# Varying a minibinder against a histidine triad protein

The target was a nucleotide-binding histidine triad protein from Bacillaceae.

Target sequence: MNCLFCEISQSRQDAKIIYEDEHCLAILDIYPIRPGHTLVIPKKHVTDIHQLETDLYIHLMKVVRERSRYLQSTLNPKKVGMAIVGFDIDHLHVHLVPLEEYHDLTSQAYLHGTLKRETEEALAMMQRKLK

Starting binder: GKITIAELERMLQEAHNDFANEFYERSGIRLPIRVFVVDNPNGYGTNKDGYKEDILMFFGKDEPDEEVDKLLEELLRKLLKQILKIVELFKKSQ

Predicted starting complex, target first:
Amino acid sequence: MNCLFCEISQSRQDAKIIYEDEHCLAILDIYPIRPGHTLVIPKKHVTDIHQLETDLYIHLMKVVRERSRYLQSTLNPKKVGMAIVGFDIDHLHVHLVPLEEYHDLTSQAYLHGTLKRETEEALAMMQRKLK
Amino acid sequence: GKITIAELERMLQEAHNDFANEFYERSGIRLPIRVFVVDNPNGYGTNKDGYKEDILMFFGKDEPDEEVDKLLEELLRKLLKQILKIVELFKKSQ
């Protein structure tokens, strides 16, 4: 079975990685709601938060909070929204989105299929900012 | 009786509210959390639980603080225990 996030974790699929440790990685979403839209992903293949071992869950949430700080300090958004939503990929991933309006995140859940692919140049630029 | 999807959602929301309230009481940091539970009737991928939980959180600006980070870890461990208990009750009721 080919899982996109497993392939990325194993370096068999390219992605705009902005953070990586032994257990987690953070990548840019190529269909961003807002510039800087990040996915934080445990390397272990699980589908839901409650399937994570306690230490991995804690580590994932620490990474999420640290990456939220990077978004805040780098892009100076009004807030950073976190979402674990959708059925698009059967591998747990945490969205972090720089928000200017509180409803941006709920609109993303609603409009997921209509977002446009970002350019390679913009993604490479954002990757340099958020590494 | 059988725990419904709506009841599961309420139980999970309450656990997350307890977490957020204690975090606020002990850190002064507000962390709004919304939990939604939706049916997973098609059993997507390896998920055979019959539901999927969606979670939203909103982070304001904060600074690195080692004591806040330790508090967050403590409270997340407690929250995960509550989530696992709730999920187990839901599964047994099915």

All structures and binding changes described here were computed by a model rather than measured.

## A binder loop and the second helix

The first step, Y44S, was predicted to preserve affinity. In this binder loop, tyrosine had rested against target F87 and hydrogen-bonded to the backbone of target D88. Serine only grazed target F87 and D90, which suggests that the ring had added little. The starting binder remained the best design so far.

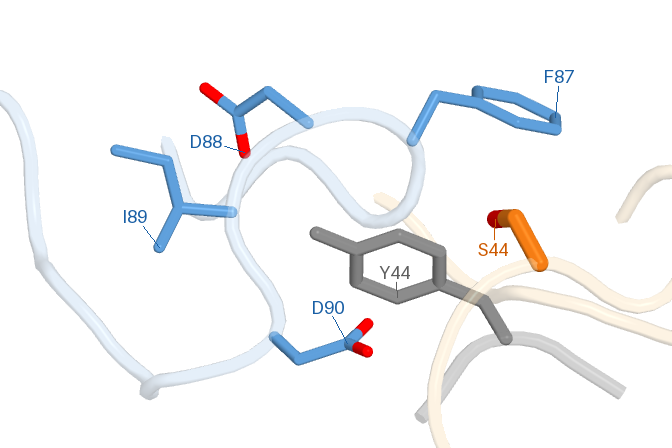
Y44S beside target F87, D88, I89 and D90, with the old side chain gray, the new one orange and target residues blue. Dashes in these pictures mark polar contacts in a single prediction; the text follows the consensus of the predictions, so the two can differ.

Computationally, the binder carrying D69F bound far less favorably than the start, and it was dropped. The aspartate, on the binder's second helix, had formed salt bridges with target R65 and R69. The variant could not be placed reliably on the target, so its contacts are unknown. A bulky, uncharged ring may have been hard to accommodate beside those arginines.

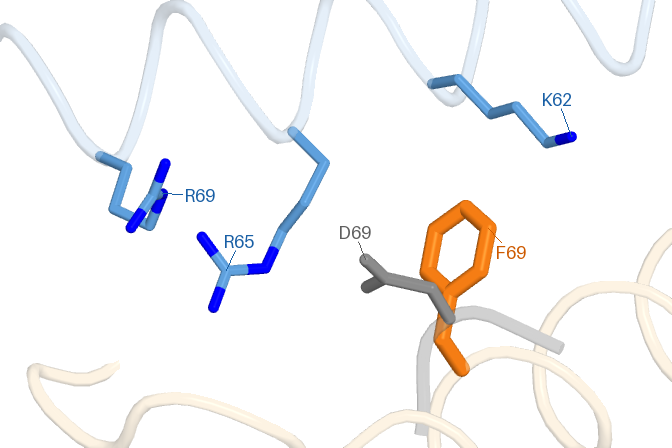
D69F with target K62, R65 and R69.

With Y44K, predicted binding stayed level, and the mutation was not kept. Lysine gave up the tyrosine's contacts with target F87 and D88 and only brushed target D90. Opposite charges can attract, but no salt bridge formed, perhaps because the flexible lysine was not held in place.

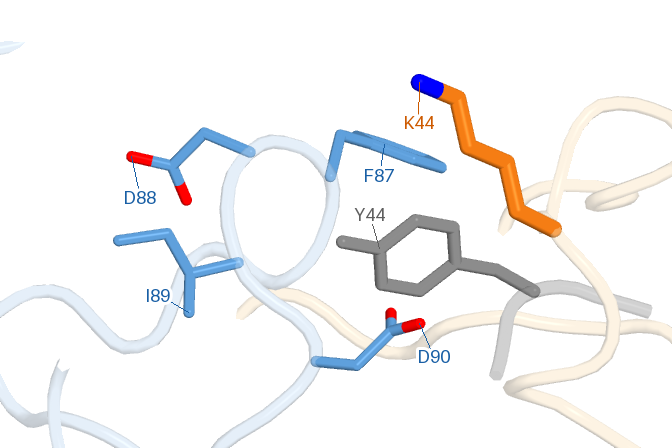
Y44K with target F87, D88, I89 and D90.

## The second strand and its flanking loops

The I55V variant was expected to associate about as readily as the start, so isoleucine stayed. This position lies on the binder's second strand, which pairs with a target strand. Valine, one carbon smaller, lost contact with target M82 but still met target I49 and kept the backbone hydrogen bond with target I84. Both side chains are branched and suit strands, which may explain the tolerance.

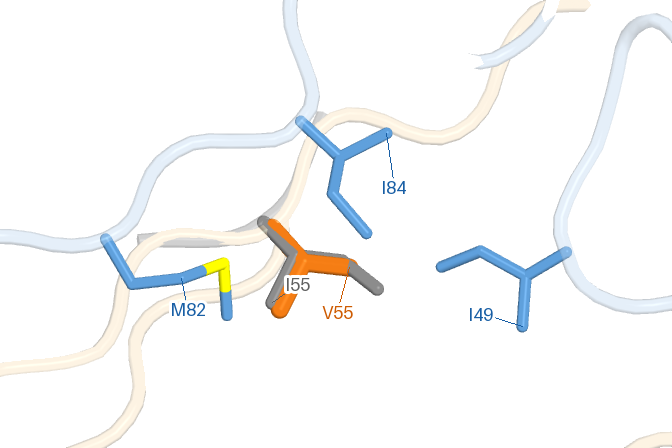
I55V with target I49, M82 and I84.

The model classed D62Y as affinity-lowering, and it was set aside. From the loop after the binder strand, aspartate had made salt bridges with target R65 and R69 and a backbone hydrogen bond to target Q72. Tyrosine merely lay against R65. Ring packing was probably a poor exchange for a negative charge on this positive patch.

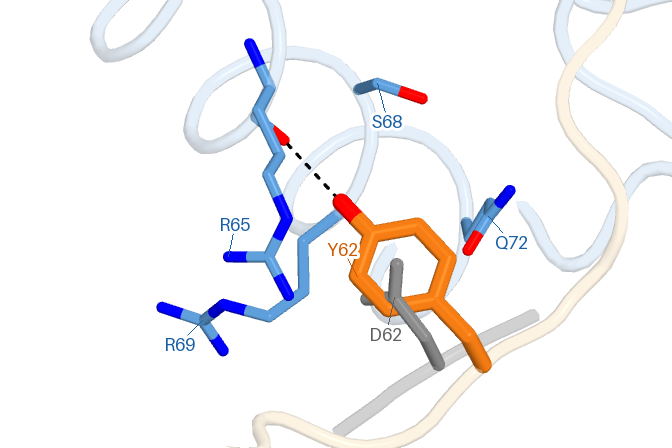
D62Y with target R65, S68, R69 and Q72.

In the calculation, the binder carrying Y51I bound comparably to the start and did not replace it. Tyrosine, early in the binder strand, had leaned on target H50, whereas isoleucine found no lasting partner. That ring contact appeared dispensable here.

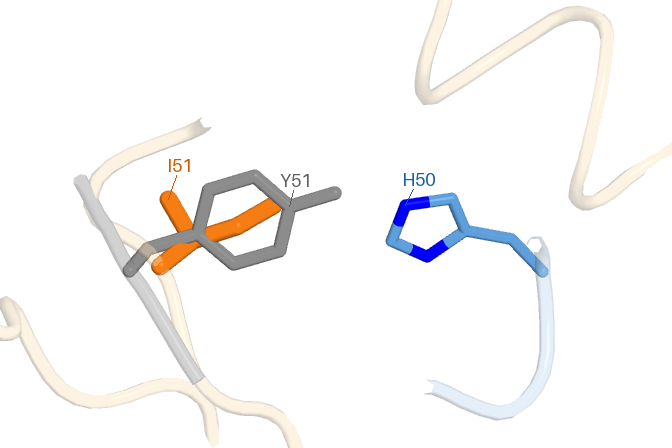
Y51I with target H50.

Given G60E and P64E together, modelled binding held steady, and neither was kept. Both binder loop positions retained their roles: E60 made a backbone hydrogen bond to target Q72, and E64 sat against target R69. Neither glutamate formed a salt bridge, so simply adding negative charge near the target's arginines did not seem enough.

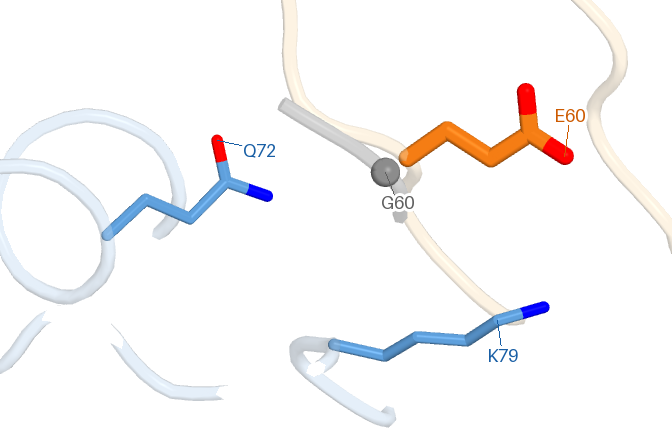
G60E with target Q72 and K79.

The variant combining D49Q and D62A was predicted to associate less readily than the start and was discarded. Binder Q49 escaped the aspartate's like-charge approach to target D48 but lost its hydrogen bond to target H50. Binder A62 surrendered the salt bridges with target R65 and R69. Losing that charge is a plausible cause, as with D62Y, although this step did not separate the mutations.

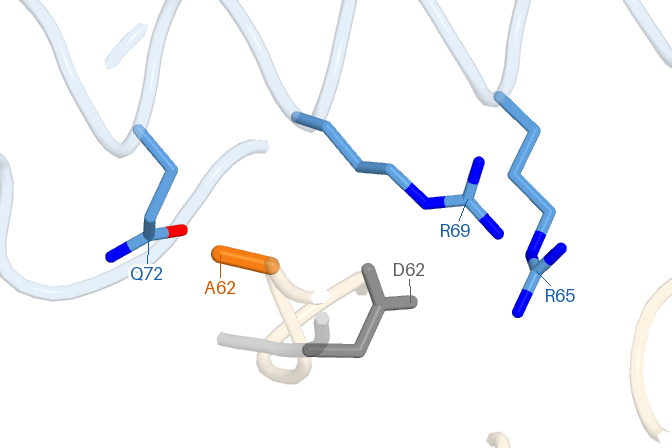
D62A with target R65, R69 and Q72.

E53M was predicted to enhance affinity and became the best design so far. On the binder strand, glutamate had hydrogen-bonded to target H50, while methionine made only glancing contact with target D48, I49, H50 and I84. These contacts do not clearly explain the gain. A neutral, hydrophobic side chain may be better suited to a site bordered by an aspartate and isoleucines.

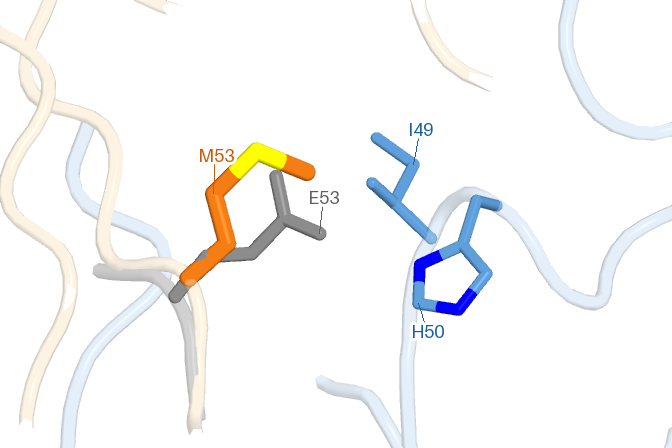
E53M with target I49 and H50.

## The helix face and neighboring segments

Computationally, adding E73F gave binding comparable to the best design so far, and it was not retained. On the binder's second helix, glutamate had touched target I58, and phenylalanine extended that contact to target M61 and K62. Meanwhile, binder M57 lost contact with target M61, and binder L76 with target Y57, so gains and losses may have cancelled.

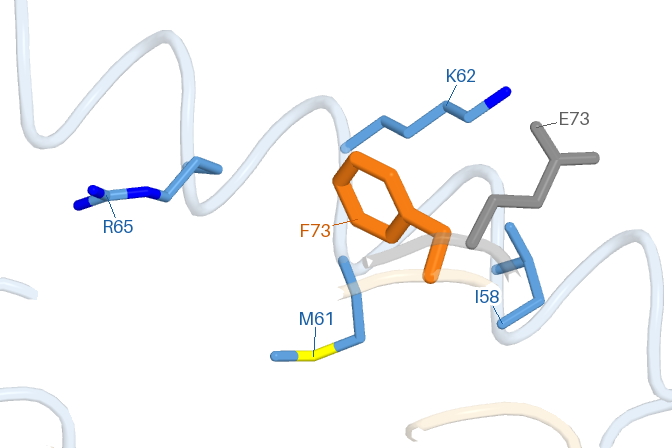
E73F with target I58, M61, K62 and R65.

With G45V, expected binding stayed level, and glycine remained. Valine settled against target D90, which the binder loop's glycine had only skimmed. However, neighboring binder T46 lost its hydrogen bonds to that aspartate. The loop seemed to trade one way of holding the target for another.

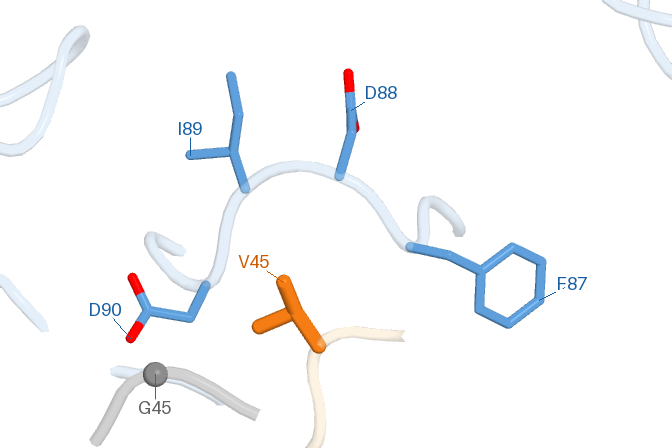
G45V with target F87, D88, I89 and D90, the old binder overlaid on the new pose.

The L72W variant was modelled as associating more readily than the best design so far, and the mutation was carried forward with E53M. In the E53M binder, this helix leucine scarcely reached target R65. Tryptophan packed against it, and binder D62 gained backbone hydrogen bonds to target R69 and Q72. A broad indole ring makes a good surface for arginine and may also have helped seat the nearby loop.

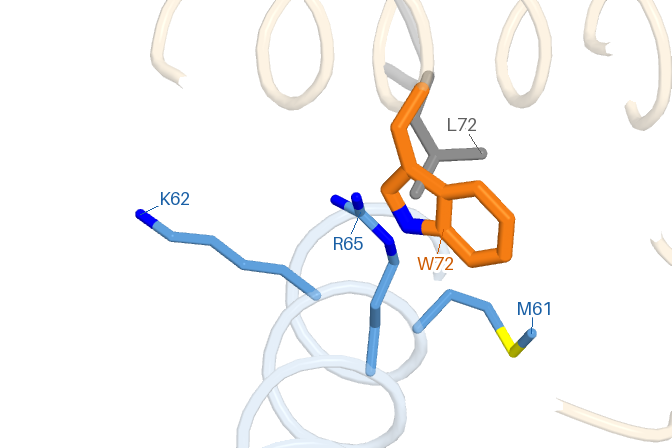
L72W with target M61, K62 and R65.

The pair M53L and E73Y was computed to lower affinity and was not adopted. On the binder strand, leucine lost methionine's light contacts with target I49 and H50. On the helix, tyrosine kept the contact with target I58 and added target K62. Branched leucine may have fitted less well than flexible methionine, but either mutation could have been responsible.

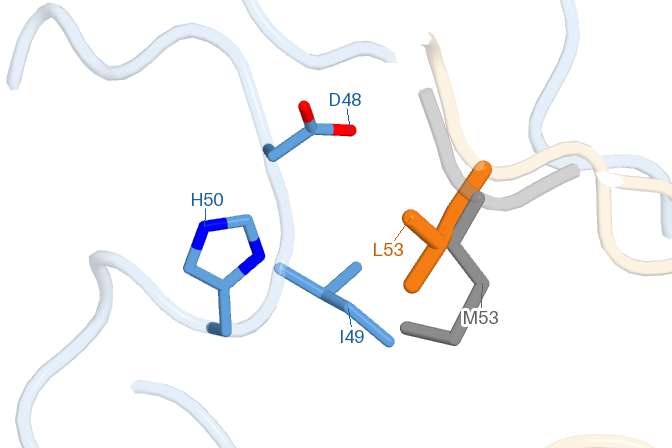
M53L with target D48, I49 and H50.

In the model, the binder carrying F59V bound far less favorably than the best design so far, so phenylalanine stayed. At the end of the binder strand, its ring had nestled among target V64, S68 and M82. Valine kept the backbone pairing with target V80 and added a backbone hydrogen bond to target Q72, but lost that packing. It was probably too short to fill this largely hydrophobic pocket.

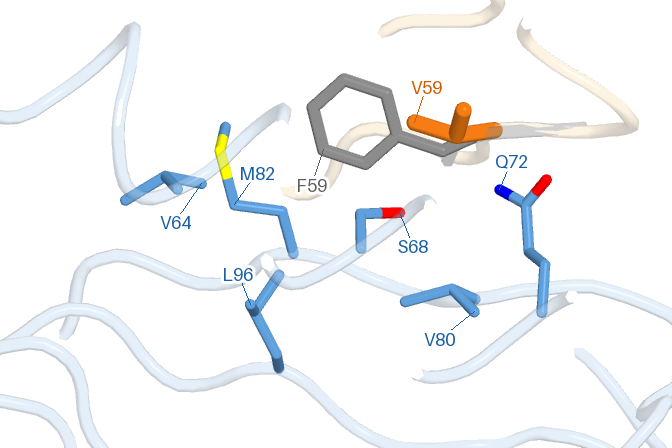
F59V with target V64, S68, Q72, V80, M82 and L96.

Given Y51F and L80F, predicted binding rose, and both joined the best design so far. On the binder strand, F51 pressed against target H50, which tyrosine by then hardly touched. On the helix, F80 kept leucine's contacts with target T54 and Y57 and also reached target H50 and L52. The rings may have enclosed the histidine more fully, though neither can be credited alone. Binder Y44 also gained contacts with target T47, I89 and D90.

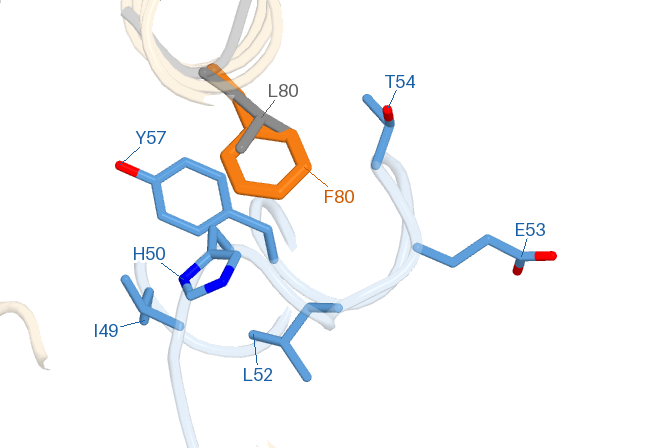
L80F with target I49, H50, L52, E53, T54 and Y57.

## Around the target's T47 loop and central strands

The variant with Y44S and T46G was expected to associate about as readily as the best design so far, which stayed unchanged. Binder S44 lost tyrosine's contacts with target T47 and the target loop from F87 to D90. Binder G46 lost threonine's hydrogen bonds to target T47 and Q51. This extensive network apparently contributed little, perhaps because water can satisfy such polar groups equally well.

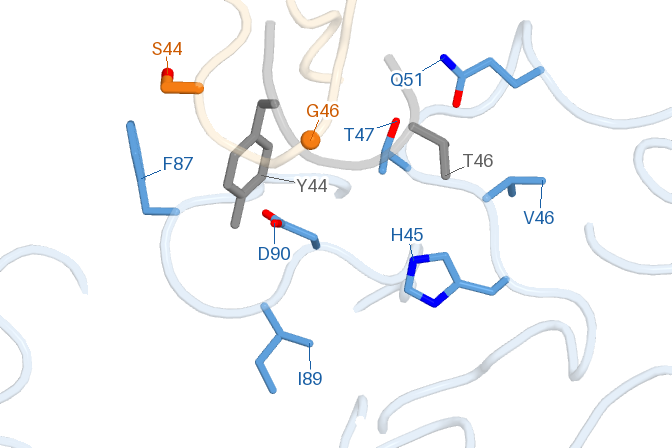
Y44S and T46G with target H45, V46, T47, Q51, F87, I89 and D90.

T46L was classed as affinity-preserving in the prediction and was left out. Leucine replaced the binder loop's hydrogen bonds to target T47 and Q51 with packing against target T47 and D90, plus a backbone hydrogen bond to the latter. Again, the loop seemed to accept different arrangements.

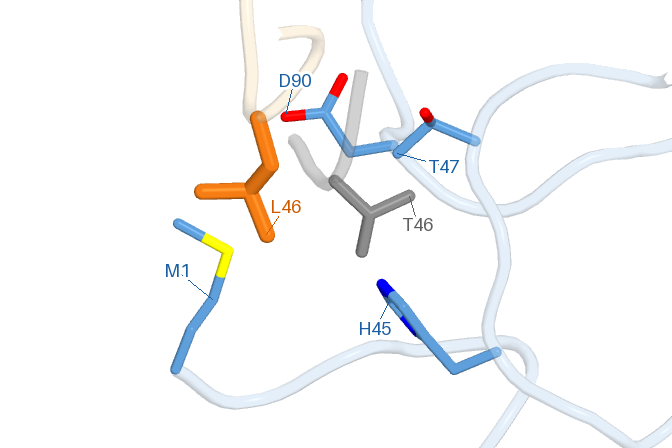
T46L with target M1, H45, T47 and D90, the old binder overlaid on the new pose.

Computationally, the F58I binder bound comparably to the best design so far and did not displace it. The strand's phenylalanine had lain against target L99 and L105, whereas isoleucine met target K79. Adjacent side chains point to opposite faces of a strand, and this face appeared less demanding than the one occupied by binder F59.

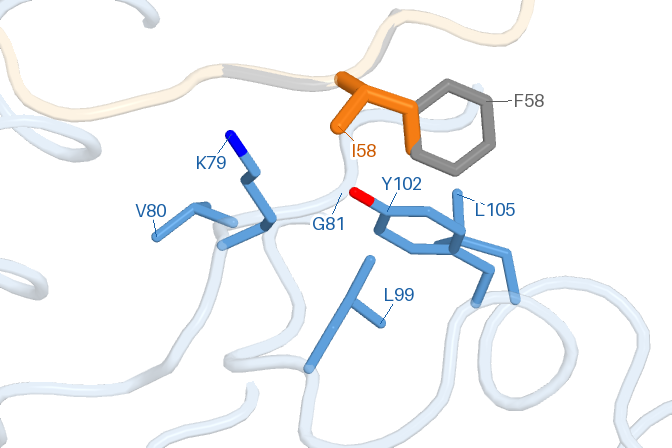
F58I with target K79, V80, G81, L99, Y102 and L105.

With Y44F and D69A, predicted binding stayed level, and neither was carried forward. Binder F44 still touched target T47 and D90 but lacked tyrosine's hydrogen bonds. Binder A69 lost the salt bridges with target R65 and R69. Unless the mutations offset each other, those bridges were dispensable in this design, hinting that the earlier D69F penalty owed more to bulk than to lost charge.

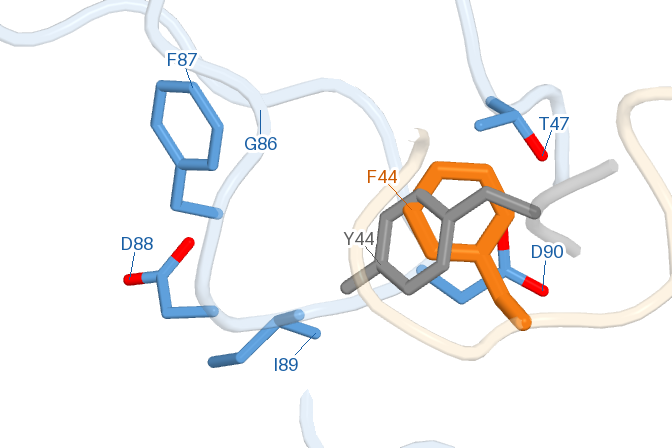
Y44F with target T47, G86, F87, D88, I89 and D90.

## The whole interface

The best design overall carried Y51F, E53M, L72W and L80F. It was predicted to bind far better than the start, with a confidently modelled interface.

Final binder: GKITIAELERMLQEAHNDFANEFYERSGIRLPIRVFVVDNPNGYGTNKDGFKMDILMFFGKDEPDEEVDKLWEELLRKLFKQILKIVELFKKSQ

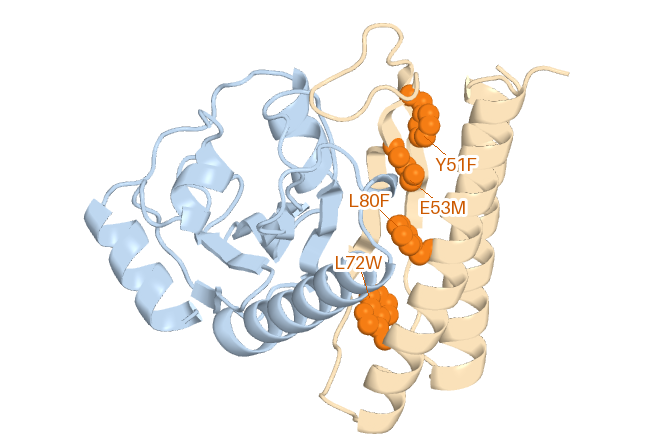
The final complex, with the target pale blue, the binder pale orange and side chains that differ from the start as orange spheres.

The predictions favor a binder strand that pairs through positions 55, 57 and 59 with the backbone of target I84, M82 and V80. Binder position 59 needs a large hydrophobic side chain such as phenylalanine, while position 53 prefers methionine to glutamate. On the binder helix, tryptophan at 72 suits target M61 and R65. Phenylalanines at binder positions 51 and 80, tested as a pair, are favored around target H50. Aspartate at binder position 62 appears to be the important partner for target R65 and R69.

The predictions argue against shrinking binder F59, removing the charge of binder D62, placing a bulky ring at binder position 69 or combining M53L with E73Y. Binder positions 44 to 46 and 58 tolerated the substitutions tried without a predicted gain. Overall, the model favors a paired strand, well-filled hydrophobic sites and a precisely placed negative charge over extra contacts from the loop before that strand.